# A minibinder against a Methanococcales winged helix DNA-binding domain-containing protein

Target sequence: MFLKVLSKKNTKEVLYLLEKNEELYFSQLLNETGAFKSNLSNLINELIDFGLISKREEAEELKQQKIPKVYYKLTNVGKEALKIYEIEQNLEKLKKSNE

Starting minibinder, 80 residues: MRRLFERLDFDPEEGRLSRFLFEFLEAVEREGTIDLVIRAYDALARLLRAMIEEEPNERYERYRRAMLRGKREAERRRAQ

Folding the sequences together gives this model.
Amino acid sequence: MFLKVLSKKNTKEVLYLLEKNEELYFSQLLNETGAFKSNLSNLINELIDFGLISKREEAEELKQQKIPKVYYKLTNVGKEALKIYEIEQNLEKLKKSNE
Amino acid sequence: MRRLFERLDFDPEEGRLSRFLFEFLEAVEREGTIDLVIRAYDALARLLRAMIEEEPNERYERYRRAMLRGKREAERRRAQ
Repeated sequence: MFLKVLSKKNTKEVLYLLEKNEELYFSQLLNETGAFKSNLSNLINELIDFGLISKREEAEELKQQKIPKVYYKLTNVGKEALKIYEIEQNLEKLKKSNE
Repeated sequence: MRRLFERLDFDPEEGRLSRFLFEFLEAVEREGTIDLVIRAYDALARLLRAMIEEEPNERYERYRRAMLRGKREAERRRAQ
């Protein structure tokens, strides 16, 4: 479900990392998030299914090897979803100042 | 429950997306500044547009128009 994936802790972190770095490998996302490999893999598949990120497989022609590398990047939907987090953060700041 | 859906002319009971839009906007309307309300409607309209560009959807078009209507209403409130 769209709302459920957005509420997961690592979703926000993954989306911000991809915005900042344009494209990242799975191993880079794993290192930066500190998540378990299976959990991150499942999250990434969900993000792709919801259209928030996309993947690109790199051919190994230039490296003369047959090991494909997979990059991830934000889609336009993913970029717009980040703006929702910014509004939520501002709302939380306002809630604290009123308490 | 607030009557926000009547002002925006959409039904939060249609599905999870409409429910999300309603709940998010209700929270921002209740606790945010008028400028944050305007930003929320704009951000949701842009999100919906990106979703429609990926896959045409008449329901999402209705939601996008409702978000733009809500933005215009909030801008009028700020000007008063």

The site on this winged helix protein had two parts: its N-terminal Met1, Phe2 and Leu3, and a helical stretch from Asn76 to Leu94. Along that stretch, Val77, Ile84, Ile87 and Leu91 formed a hydrophobic strip bordered by charged side chains. The binder faced the site with its second and third helices.

All structures here were computed, and every verdict on binding came from a prediction rather than a measurement. Each candidate carried one or more swaps in the binder and was compared with the working design, the best one up to that point.

## The target's N-terminus and the Leu91 end of the strip

The first candidate swapped Phe20 to Met in helix 2 and was predicted to be tolerated, with no real change. Both side chains rested against target Leu3, so a flexible thioether apparently served about as well as the ring. The starting sequence remained the working design.

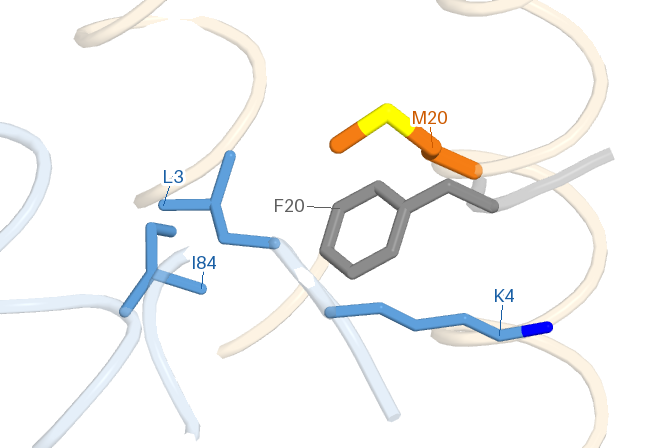
Phe20 to Met beside target Leu3, Lys4 and Ile84, with the old side chain gray, the new one orange and target residues blue. Only one of the repeated predictions is pictured each time, with dashes for its possible hydrogen bonds; the text counts only contacts that most of the models share.

Arg16 to Val, Phe20 to Val and Ala50 to Ser together made a candidate far less likely to bind, by the model. The original residues had met target Met1, Leu3 and Val77, respectively, whereas the variant could not be placed reliably. Valine is short and a poor helix former, and serine is polar, but any of these swaps could have been responsible.

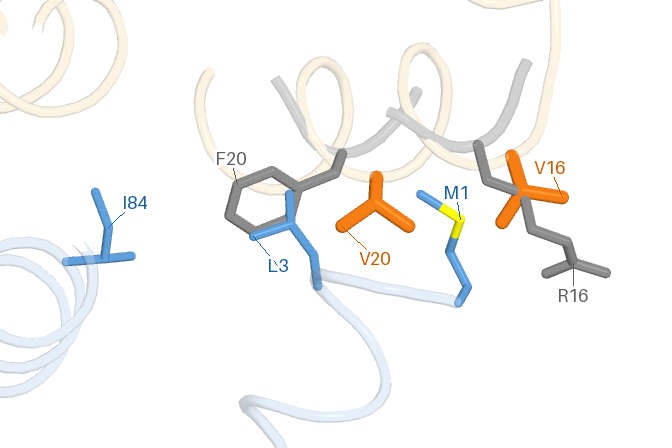
Phe20 to Val and Arg16 to Val, with target Met1, Leu3 and Ile84.

Leu36 to Glu, in helix 3, was predicted to be damaging. The leucine had nestled among target Ile87, Asn90 and Leu91, while the glutamate only grazed Ile87, Asn90 and Leu94. A carboxylate is costly to remove from water, and this largely nonpolar patch probably offered little in return.

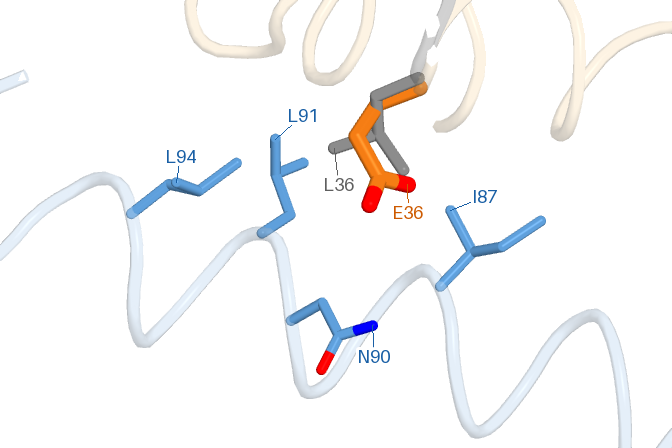
Leu36 to Glu among target Ile87, Asn90, Leu91 and Leu94.

With Ala27 to Arg, in helix 2, the candidate was more likely to bind, by the model. Alanine had scarcely reached target Leu91. Arginine lay against it and formed salt bridges with target Glu88 and Glu92, although binder Glu31 lost contact with target Lys95. A long aliphatic stem with a positive tip seemed well suited to a leucine flanked by acids. This became the working design.

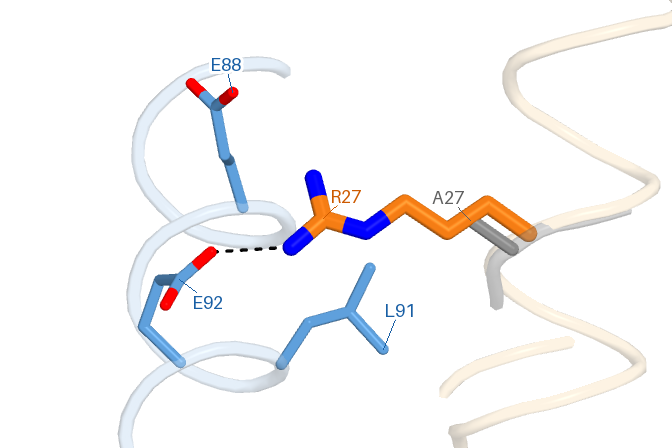
Ala27 to Arg with target Glu88, Leu91 and Glu92.

Swapping Arg16 to Leu left the binder about as likely to bind, by the model. Leucine turned a glancing contact with target Met1 into a fuller one, but extra packing at the chain end seemed to be worth little. The swap was not kept.

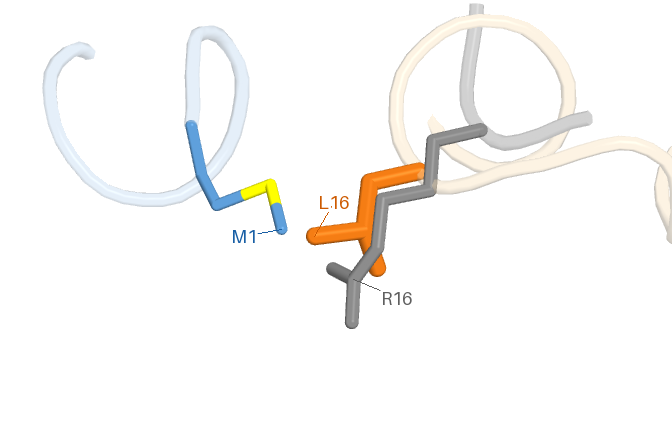
Arg16 to Leu next to target Met1.

## The strip around target Ile84 and Ile87

The pair Leu36 to Gln and Leu44 to His was predicted to be severely damaging. Binder Leu36 had covered target Ile87, Asn90 and Leu91, and binder Leu44 had met target Ile84. No trustworthy arrangement emerged for the variant. Polar groups facing the strip were a plausible cause, though the two effects could not be separated.

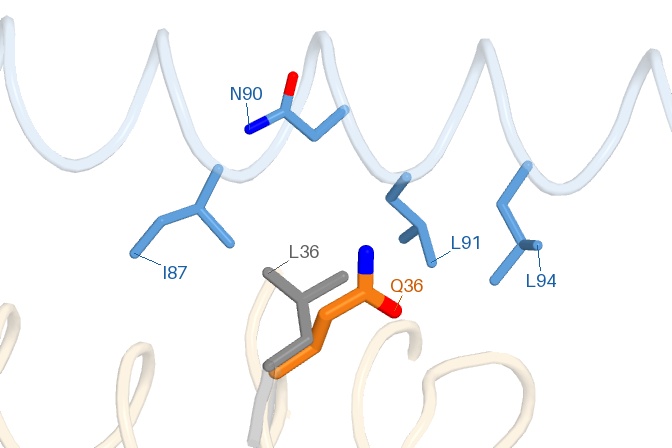
Leu36 to Gln with target Ile87, Asn90, Leu91 and Leu94.

The next candidate combined Arg16 to Asp, Leu17 to Glu and Ala43 to Met, and was predicted to be advantageous. In helix 3, Met43 pressed against target Lys83, Ile84 and Ile87, which alanine had only brushed. In helix 2, Asp16 settled against target Met1, and Glu17 touched it lightly where leucine had made no consistent contact.

Elsewhere, binder Met51 gained target Phe2, binder Ala40 and Leu44 lost their packing against target Ile87 and Ile84, and binder Arg27 gave up its bridge to target Glu88. Methionine filling space over the strip was an attractive explanation, but no candidate isolated it. All three swaps entered the working design.

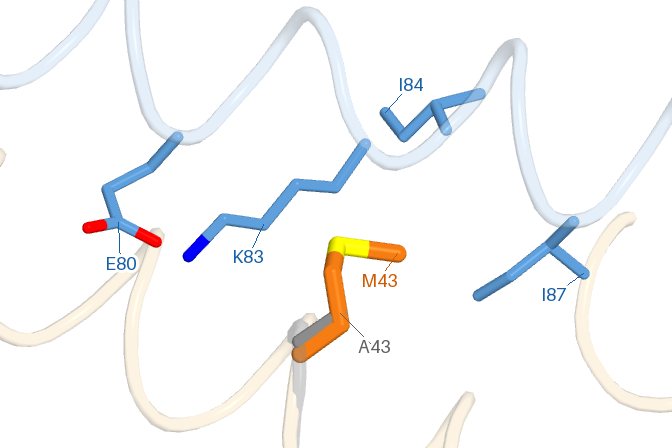
Ala43 to Met with target Glu80, Lys83, Ile84 and Ile87.

Leu36 to Tyr with Met51 to Phe gave a candidate much less likely to bind, by the model. The old residues had held opposite ends of the strip, Leu36 at target Ile87, Asn90 and Leu91, and Met51 at target Phe2 and Val77. One or both rings may have been too bulky, but there was no dependable complex in which to check.

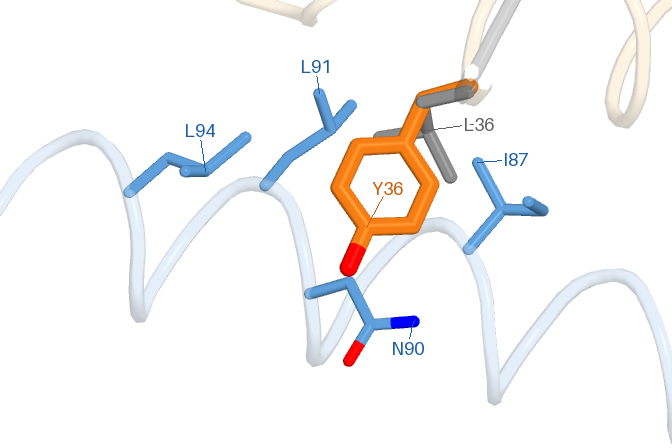
Leu36 to Tyr with target Ile87, Asn90, Leu91 and Leu94.

Phe24 to Tyr, in helix 2, was predicted to be strongly damaging. The ring still sat on target Ile84 and Ile87, its hydroxyl formed a hydrogen bond to the Ile84 backbone, and binder Leu44 regained contact with that same residue. These contacts did not explain the loss. Possibly burying the hydroxyl cost more than the bond repaid.

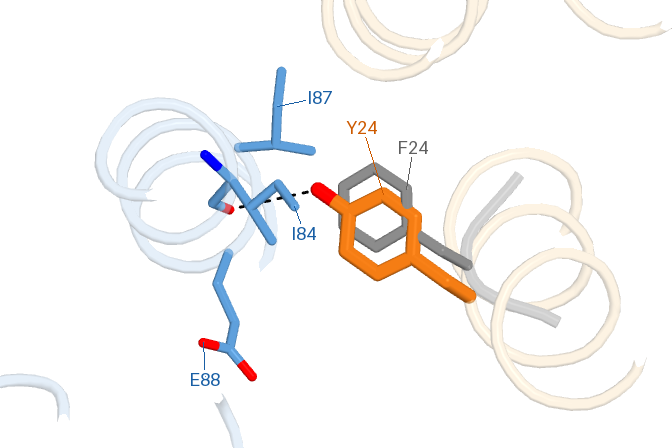
Phe24 to Tyr beside target Ile84, Ile87 and Glu88.

## Helix 2 and the edges of the site

Returning Glu17 to Leu was predicted to be tolerated, with neither gain nor loss. Leucine leaned on target Phe2 in place of glutamate's faint contact with target Met1. The result suggested that Glu17 had contributed little to the earlier triple swap, though it stayed in the working design.

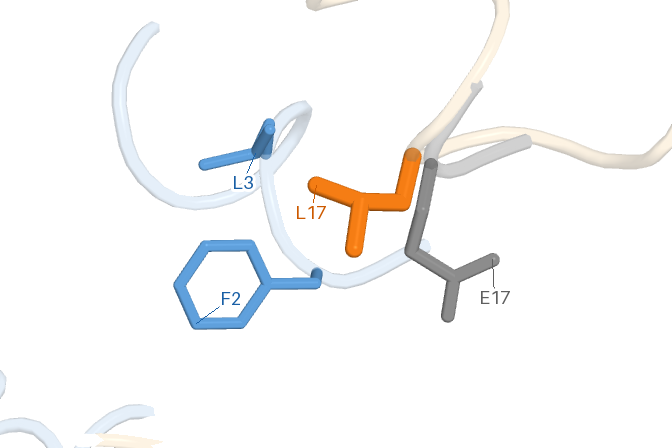
Glu17 to Leu near target Phe2 and Leu3.

By the model, Arg27 to Met left the binder far less likely to bind. Methionine preserved the packing against target Leu91 but could not form the salt bridge to target Glu92. Taken with the alanine comparison, this pointed to charge as a major part of arginine's value.

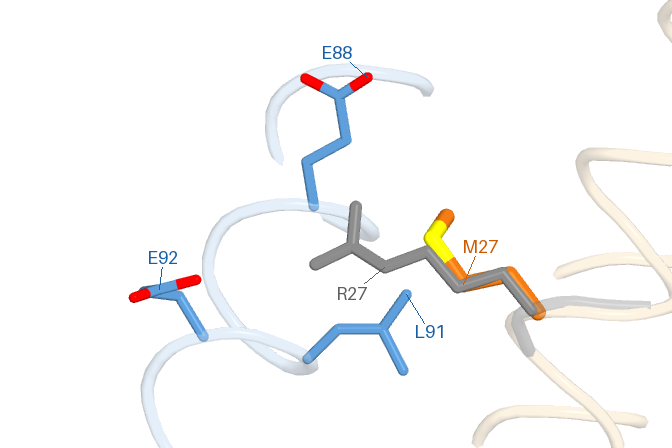
Arg27 to Met with target Glu88, Leu91 and Glu92.

Phe20 to Val, paired with Tyr60 to Asp, was predicted to be highly damaging. Binder Phe20 had contacted target Leu3 and Ile84, while Tyr60, in binder helix 4, had no regular partner on the target. The variant's placement was uncertain. Valine may have fitted poorly, or losing the tyrosine may have unsettled the binder's own fold.

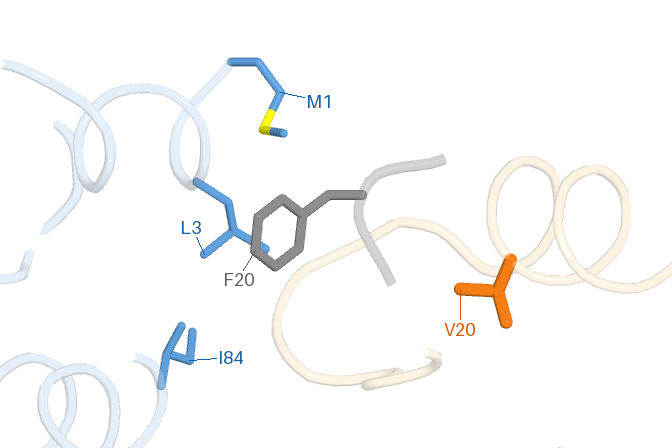
Phe20 to Val, with the variant laid onto the earlier design's pose, near target Met1, Leu3 and Ile84.

A candidate carrying Glu17 to Met and Phe20 to Asp was more likely to bind, by the model. Asp20 gave up the ring's contact with target Ile84 but kept Leu3, added Met1 and formed a hydrogen bond to the backbone of Phe2. Binder Met17 only skimmed target Phe2, much as glutamate had skimmed Met1, and binder Leu47 picked up target Val77.

Backbone NH groups at the start of a helix often lack partners, so a short carboxylate could plausibly have capped the target's first helix. The credit nevertheless belonged to the pair, and both swaps were carried forward.

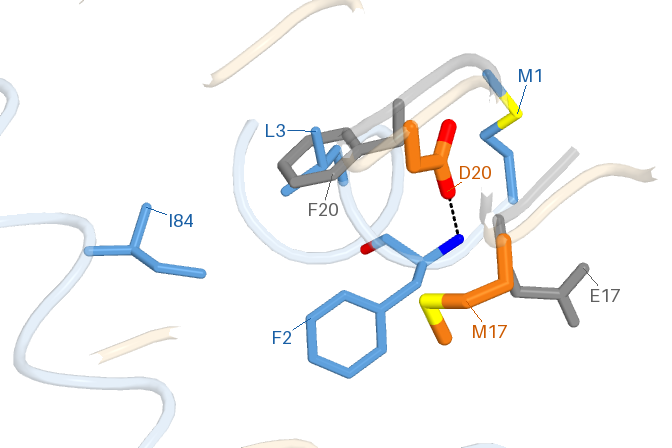
Phe20 to Asp and Glu17 to Met, with target Met1, Phe2, Leu3 and Ile84.

## Binder position 20 and the face of helix 3

Together, Asp20 to Phe, Leu36 to Gln and Arg39 to Ala were predicted to be very damaging. They removed the binder's hydrogen-bond partner for target Phe2, its leucine on the strip, and an arginine that had lightly touched target Glu86, Ile87 and Asn90. No convincing complex resulted, and the loss could not be assigned to one swap.

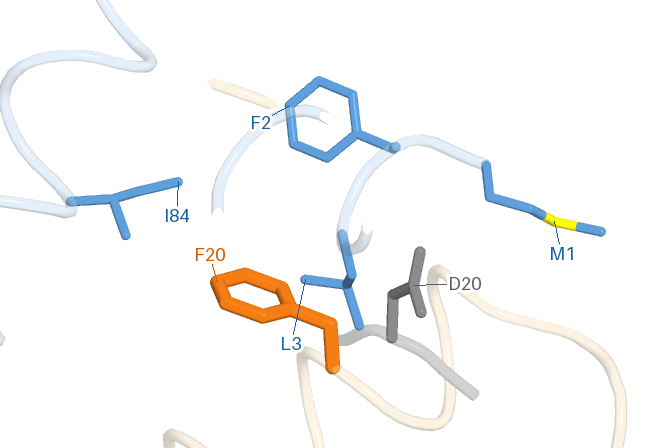
Asp20 to Phe with target Met1, Phe2, Leu3 and Ile84.

When Asp20 to Phe and Leu36 to Gln came with Met43 to Ala instead, the candidate was also far less likely to bind, by the model. Phe20 lay against target Phe2, Leu3 and Leu6 without the backbone hydrogen bond. Gln36 made only marginal contact with target Asn90, Leu91 and Leu94, as did Ala43 with target Lys83, Ile84 and Ile87. Binder Thr33 and Leu47 also lost their packing against target Leu94 and Val77.

There were gains: binder Asp16 bonded to the target Met1 backbone, Arg27 bridged to target Glu88, and Leu44 met target Ile84. These apparently could not make up for the losses, which included much of the packing along the strip.

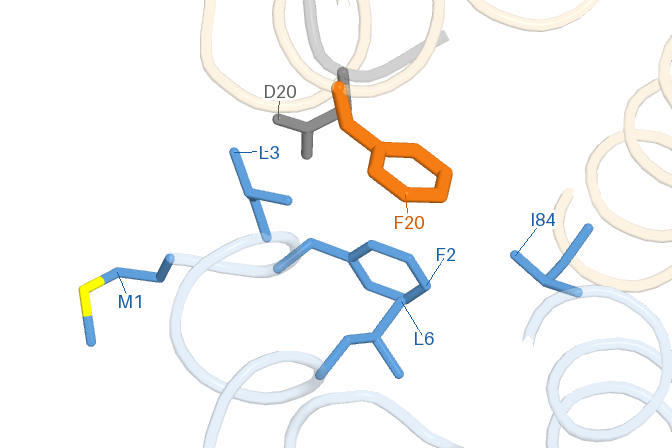
Asp20 to Phe with target Met1, Phe2, Leu3, Leu6 and Ile84.

Ala40 to Trp plus Leu47 to His was predicted to be severely damaging. Binder Ala40 had just reached target Ile87, and binder Leu47 had fitted among target Phe2, Val77, Glu80 and Ala81. The variant had no well-defined position on the target. Crowding by tryptophan and a polar imidazole in a mostly hydrophobic hollow were both possible causes.

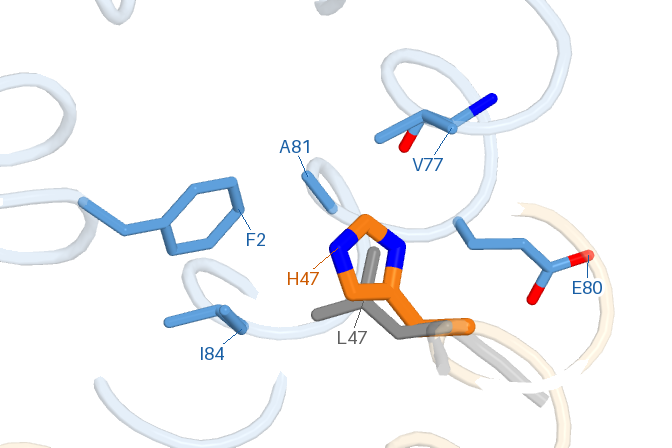
Leu47 to His, with the variant laid onto the earlier design's pose, among target Phe2, Val77, Glu80, Ala81 and Ile84.

## The interface as a whole

The best design was the candidate that added Met17 and Asp20. It differed from the start by Arg16 to Asp, Leu17 to Met, Phe20 to Asp, Ala27 to Arg and Ala43 to Met. By the model it was far more likely to bind than the start, and its interface was predicted with confidence.

Final sequence: MRRLFERLDFDPEEGDMSRDLFEFLERVEREGTIDLVIRAYDMLARLLRAMIEEEPNERYERYRRAMLRGKREAERRRAQ

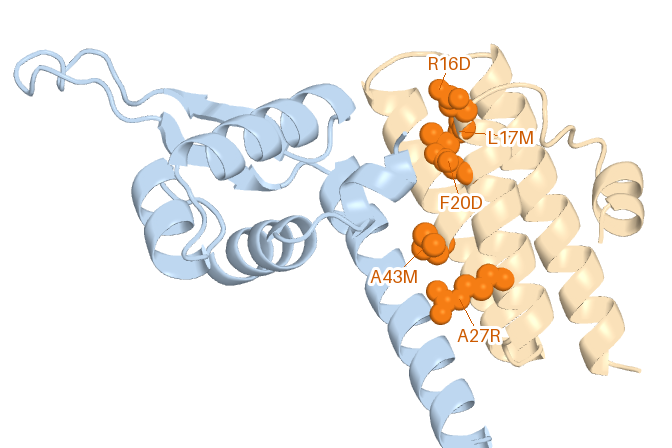
The final complex, with the target pale blue, the binder pale orange and side chains that differ from the start as orange spheres.

For this target, the predictions favored a continuous nonpolar face over the strip. Binder Phe24 and Met43 covered target Ile84 and Ile87, Leu36 met target Ile87 and Leu91, and Thr33 reached target Leu94 from a loop. At the other end, binder Leu47, Ala50 and Met51 gathered around target Val77.

At the edges, the predictions favored polar side chains with specific partners: a long, positive residue at binder position 27 for target Glu92, and aspartate at 20 for the target's N-terminal backbone, though the latter was introduced only alongside Met17. Binder positions 16 and 17 seemed permissive.

The clearest things to avoid, from the predictions for single swaps, were a hydroxyl on the ring at 24, a carboxylate at 36 and loss of the positive charge at 27. Valine at 20, glutamine or tyrosine at 36, large rings at 40 or 51, and histidine at 44 or 47 were disfavored only in combinations, so their individual costs remained uncertain.